# Fitting a minibinder to a Roadblock/LAMTOR2 domain

The surface to be covered on this Roadblock/LAMTOR2 domain-containing protein spans two helical stretches and their neighbouring loops, mixing hydrophobic and charged side chains.

Target sequence: MTQSTLSDQIPDPSWVLGPIIEIGVRHALILSADGIVVGASGSLGRDESEGMAAMVSALHGAARAAAVVSLEAPEETPISTITVQLDASGTLMVMPAGGANAFIAASFGTDVPMNIVAHTLARQAKNLGEALMSVPTRSHGPAS

The 68-residue starting binder: DIEELIRELEGMDPDLITPAEADLFEAAKADYEYYRERGDETGLRSVRRDLRFLLRRAKRRRRAREAQ

Predicted complex (target, then binder):
């Protein structure tokens, strides 16, 4: 999967991110598994979103590797959620979308309840995954 | 009080609650029943916070509508 293919599949990411921002998160981001920005809330400039995407991608890889080993899980077991809390500052939450072809990340302060963000992200990840399934990718190649 | 928050939200004009928030409200009510039956005070505090958040947003919309 390439970043251009995923970006082509989501030409206007605001429908995914808008509902997340509306509940009061500080920043929200869609990224490819490779750490490339697919969409970002207007609260993030280009350099900030690119940095956040790269860091979230690295975090996901490290967290997944550690969890697989620690839990003795099958190597290909996907992460369902990553949550990182900094005392008094807030939370960074990351969820996979589109079968882990993409990720949605949100950062939020203590004024937004954890469960509210988790449910909202899960709903948007599901919606994004369904939209990605309806877009042709490599459906014509195998027959030849 | 969680039951009082639930009654306030149930009495709110449905136009003041988005479909996504209605889903969140139903999830919070289910969580309430689960934690109440088990005496899980940490869980109950979380439910109370969720319900207060939802109610605050509905009341904000009501005030904005009344100001029009």

On the target, P19, E22 and I23 lie in one helical stretch and N115, I116, H119 and R123 in the other, with G24, D111, V112 and P113 in loops. Below, residues belong to the binder unless marked as the target's. All structures and binding outcomes are computed, not measured. Each candidate is built on the best design so far, the reference, and compared with it.

## 1. Y32F+F53Y

Binding-wise, the Y32F+F53Y variant is predicted to improve, and it becomes the reference. The starting design has no reliable placement, but now Y53 in helix 3 lies against target I23, V112, P113 and I116 and hydrogen-bonds to the target's I23 backbone. F32 in helix 2 makes no consistent contact, so Y53 is the likelier contributor, though the pair cannot prove it.

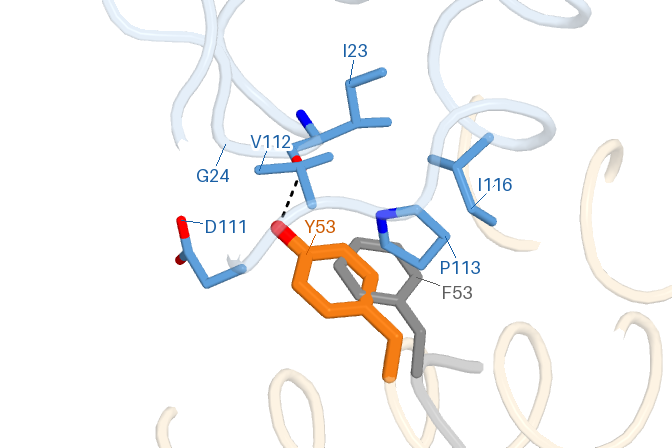
F53Y, with the old side chain gray, the new one orange, and target I23, V112, P113, I116 and neighbours blue. The close-ups each come from a single predicted structure, whose polar contacts are dashed; the description keeps to bonds found in a majority of the models.

## 2. D50S

Computed scoring places D50S about level with the reference, which stands. Serine, like aspartate, rests against target I116 from helix 3, while Y53 loses its packing against target I23. The carboxylate appears dispensable.

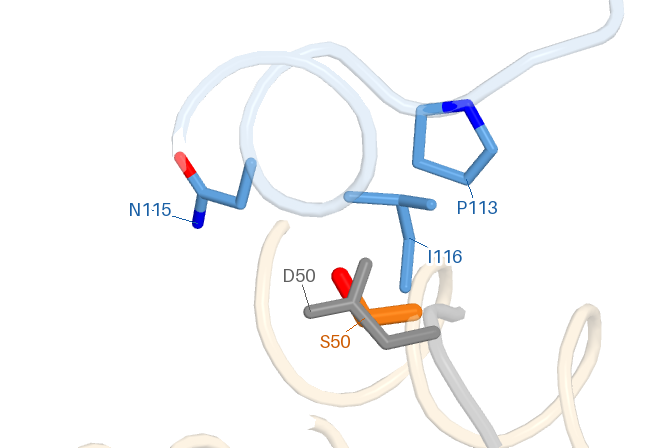
D50S beside target P113, N115 and I116.

## 3. L24M+Y53L

Predicted binding after L24M+Y53L is sharply reduced, and the pair is dropped. In the reference, L24 in helix 2 meets target I116 and H119, and Y53 supplies both packing and a hydrogen bond. The candidate cannot be placed reliably. Leucine lacks tyrosine's ring and hydroxyl, a plausible cause, but methionine may contribute.

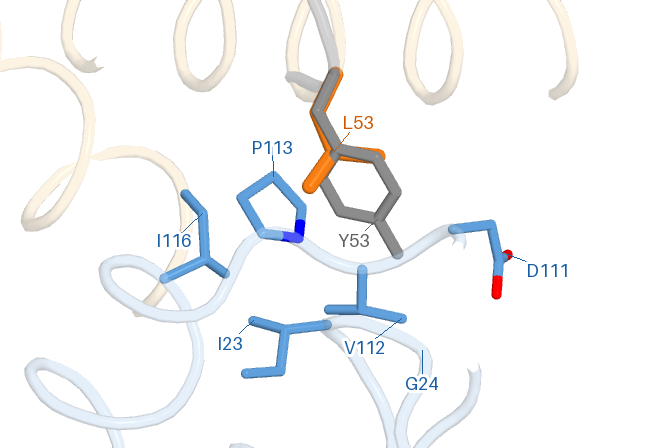
Y53L laid onto the earlier design's pose, near target I23, V112, P113 and I116.

## 4. A27T

With A27T in place, modelled binding falls steeply, so alanine stays. A27 in helix 2 only grazes target H119, yet threonine leaves no convincing pose. Its branched side chain may crowd the interface or weaken the helix.

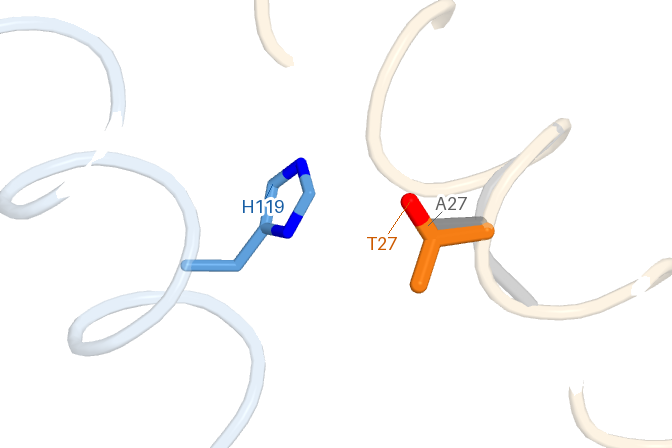
A27T laid onto the earlier design's pose, beside target H119.

## 5. S46Y+Y53L

The S46Y+Y53L substitutions severely compromise predicted affinity and are discarded. S46 in helix 3 hydrogen-bonds to target N115 in the reference, whereas the candidate has no dependable pose. Both candidates carrying Y53L fare badly, which casts suspicion on it without clearing the bulky Y46.

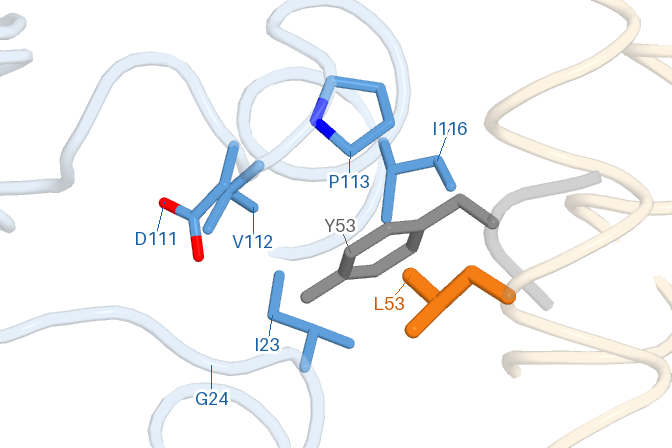
Y53L among target I23, V112, P113 and I116.

## 6. R49E

In binding terms, R49E is a predicted improvement and gives the new reference. Either side chain lies against target P113 from helix 3. The differences appear elsewhere: R57 and R61 gain salt bridges to target E22, although E21 also comes near that like charge. The charge reversal may help by shifting how the binder sits.

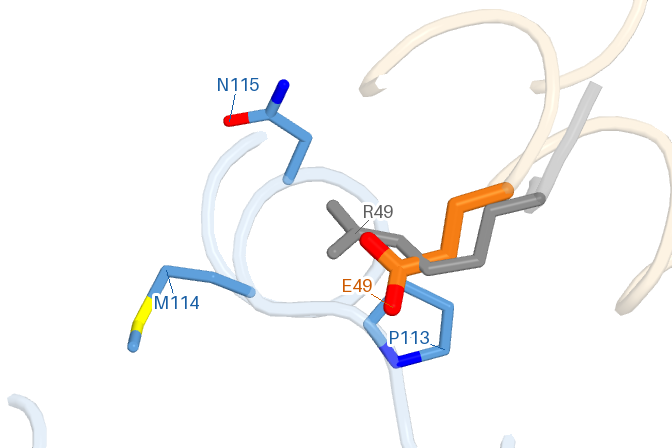
R49E near target P113, M114 and N115.

## 7. P19D+E49Y

The calculation puts P19D+E49Y below the reference, and neither is kept. Y49 still meets target P113, but position 19 in helix 2 gives up its light touch on target R123. D23 gains packing there and E21 no longer sits near target E22, but R57 loses its salt bridge, perhaps the more important change.

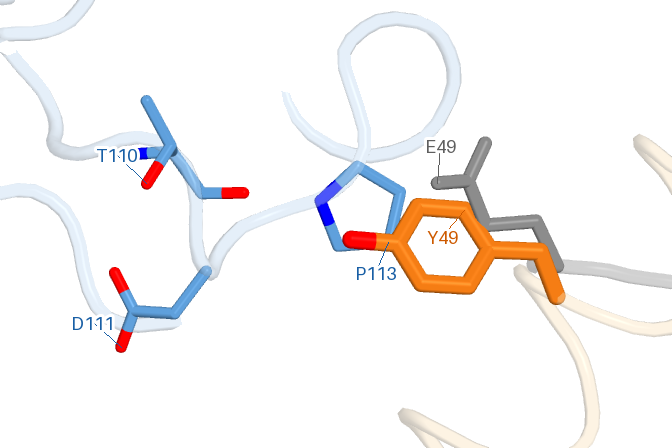
E49Y beside target T110, D111 and P113.

## 8. E21R+S46T

Expected binding after E21R+S46T is greatly reduced, leaving the reference unchanged. E21 in helix 2 sits near target E22, so arginine looks attractive on charge alone, and threonine could in principle keep serine's hydrogen bond to target N115. Yet no credible pose emerges, and the contacts do not explain why.

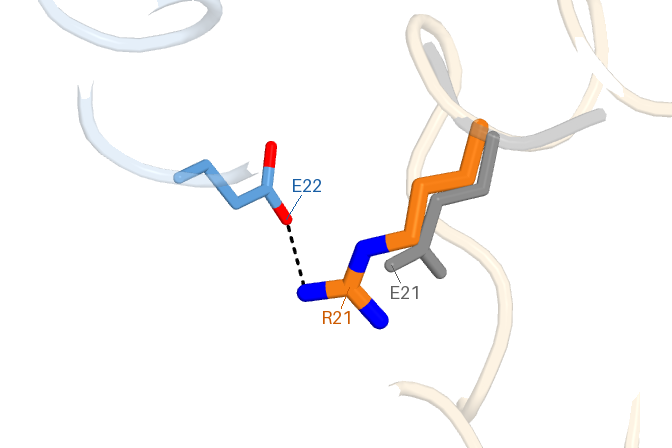
E21R beside target E22.

## 9. L24A+D50S

With L24A+D50S in place, predicted binding rises, and both carry forward. A24 only brushes target I116 and H119, where leucine packs, and S50 keeps its contact with target I116. A20 now settles against target P19 and E22, with a backbone hydrogen bond to the latter. E21's like-charge contact disappears, as do R57's salt bridge and its packing against target I23.

Since D50S alone is neutral on an earlier reference, the smaller residue at 24 probably drives the gain, perhaps by letting helix 2 approach more closely.

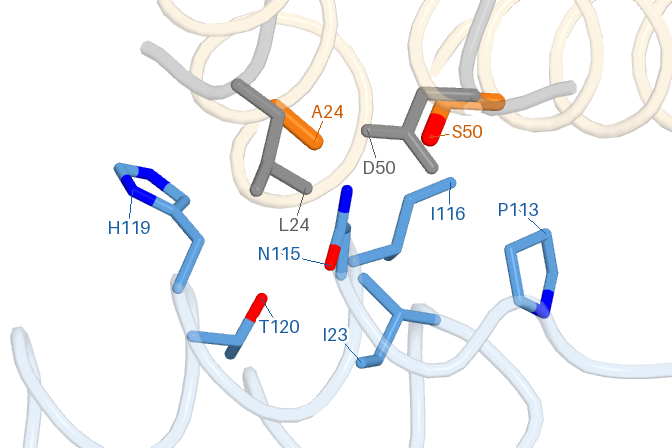
L24A+D50S with target I23, P113, I116 and H119.

## 10. E21Y+R57V

The E21Y+R57V pair weakens computed affinity and is set aside. Y21 turns glancing contacts with target E22 and I23 into packing and hydrogen-bonds to the target's E22 backbone. However, valine in helix 3 forfeits R57's bond to that backbone, A20 loses its hold on target E22, and D23 loses its bond to target H119. The losses seem to outweigh the local gain.

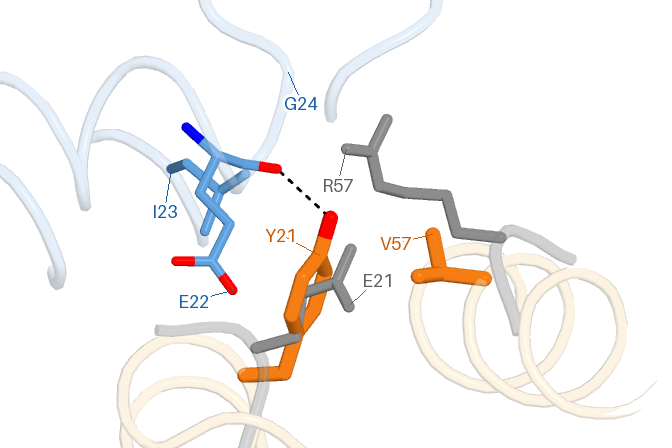
E21Y+R57V around target E22, I23 and G24.

## 11. A20L+D23Q

For binding, A20L+D23Q is predicted to be badly impaired, and it goes no further. In the reference, A20 nestles against target P19 and E22, while D23, also in helix 2, hydrogen-bonds to target H119 and forms a salt bridge with target R123. The candidate has no trustworthy placement; added bulk, lost charge or both could be responsible.

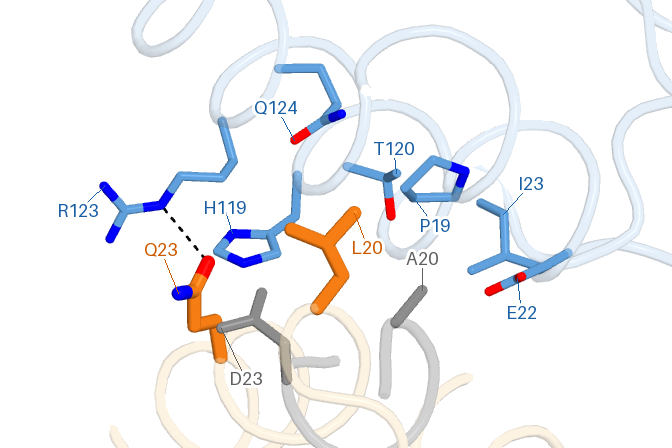
A20L+D23Q with target P19, E22, H119 and R123.

## 12. R57M

Modelled against the target, R57M ranks below the reference, so arginine remains. Methionine merely skims target E22 and cannot replace arginine's hydrogen bond to its backbone. A20 again loses target E22, and Y53 loses its packing against target D111. That bond may therefore help position the wider interface.

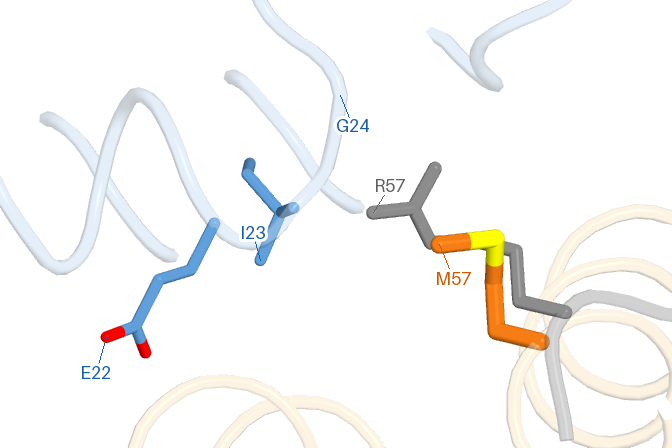
R57M near target E22, I23 and G24.

## 13. T18L

Predicted binding after T18L is improved, making this the reference. The loop residue trades a hydrogen bond to target E22 for packing against it, and D31 replaces D23 as the hydrogen-bond partner of target H119. Glutamate has a nonpolar stem, which leucine may cover to advantage.

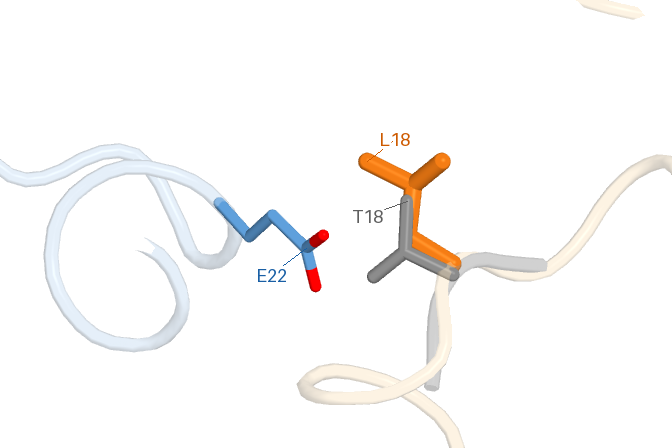
T18L beside target E22.

## 14. L18P+L54T

With L18P+L54T in place, computed binding falls, and both leucines stay. Proline still meets target E22, but threonine in helix 3 retains little of L54's packing against target I116. New contacts from E21 to target I23 and S46 to target N115 do not compensate. Thinner hydrophobic cover or a stiffer loop could explain the decline.

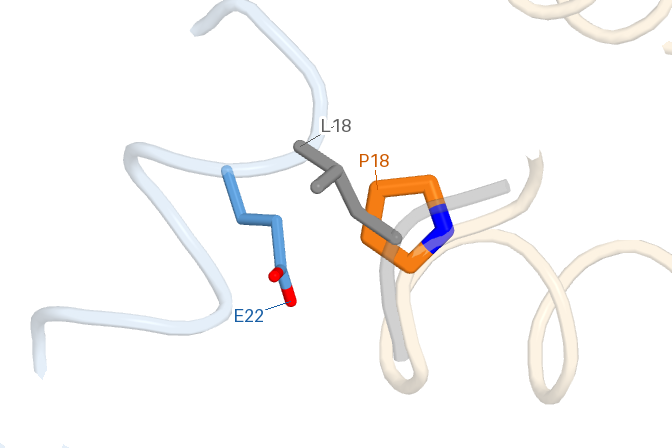
L18P beside target E22.

## 15. K59Q

The K59Q substitution leaves predicted affinity about the same and is not adopted. Neither side chain at this helix 3 position makes lasting contact with the target, which fits the neutral result.

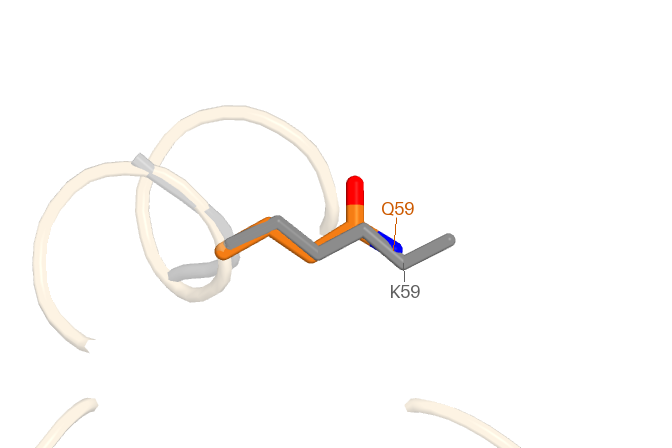
K59Q, with no target residue close enough to draw.

## 16. Y53F

Binding-wise, Y53F is impaired in the prediction, so tyrosine is retained. Phenylalanine still lies against target V112, P113 and I116, but loses the hydrogen bond to the target's I23 backbone and the packing against target I23 and D111. Only the hydroxyl differs, suggesting that its bond also helps seat the ring.

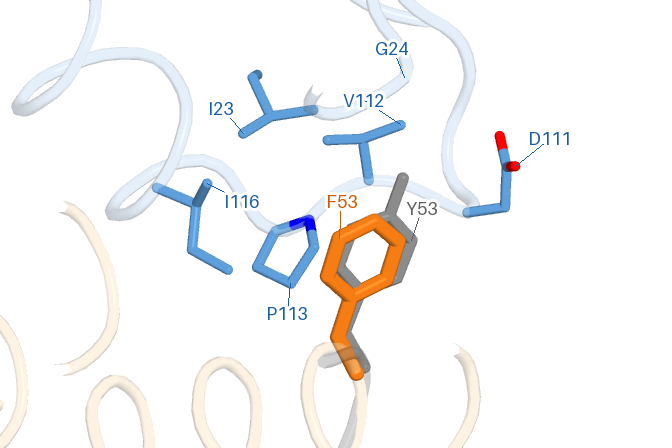
Y53F among target I23, D111, V112, P113 and I116.

## What this target wants from a binder

The best design is candidate 13, carrying T18L+L24A+Y32F+R49E+D50S+F53Y. Its predicted binding is far better than the starting design's, and its interface is modelled with confidence.

Final sequence: DIEELIRELEGMDPDLILPAEADAFEAAKADFEYYRERGDETGLRSVRESLRYLLRRAKRRRRAREAQ

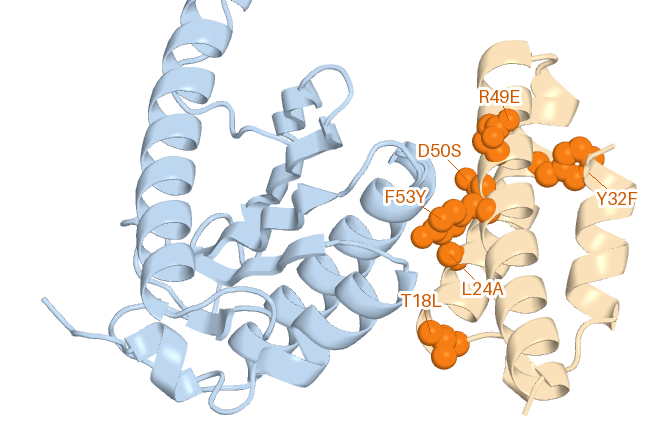
The final complex, target pale blue and binder pale orange, with side chains that differ from the start as orange spheres.

On helix 3, the predictions favor tyrosine at 53, with its ring on the target's hydrophobic I23, V112, P113 and I116 and its hydroxyl reaching the backbone. They also favor arginine at 57, bonding to the target's E22 backbone. S50 and L54 flank target I116, and glutamate is preferred to arginine at 49.

Along helix 2, they favor small side chains at 20, 24 and 27, with aspartates at 23 and 31 facing target R123 and H119 respectively. In the preceding loop, leucine at 18 covers target E22.

The clearest things to avoid, by these predictions, are removing the hydroxyl at 53, making 57 nonpolar and putting threonine at 27. Larger residues at 20 or 46, a neutral 23 and a polar 54 also look unfavorable, though that evidence comes only from paired substitutions.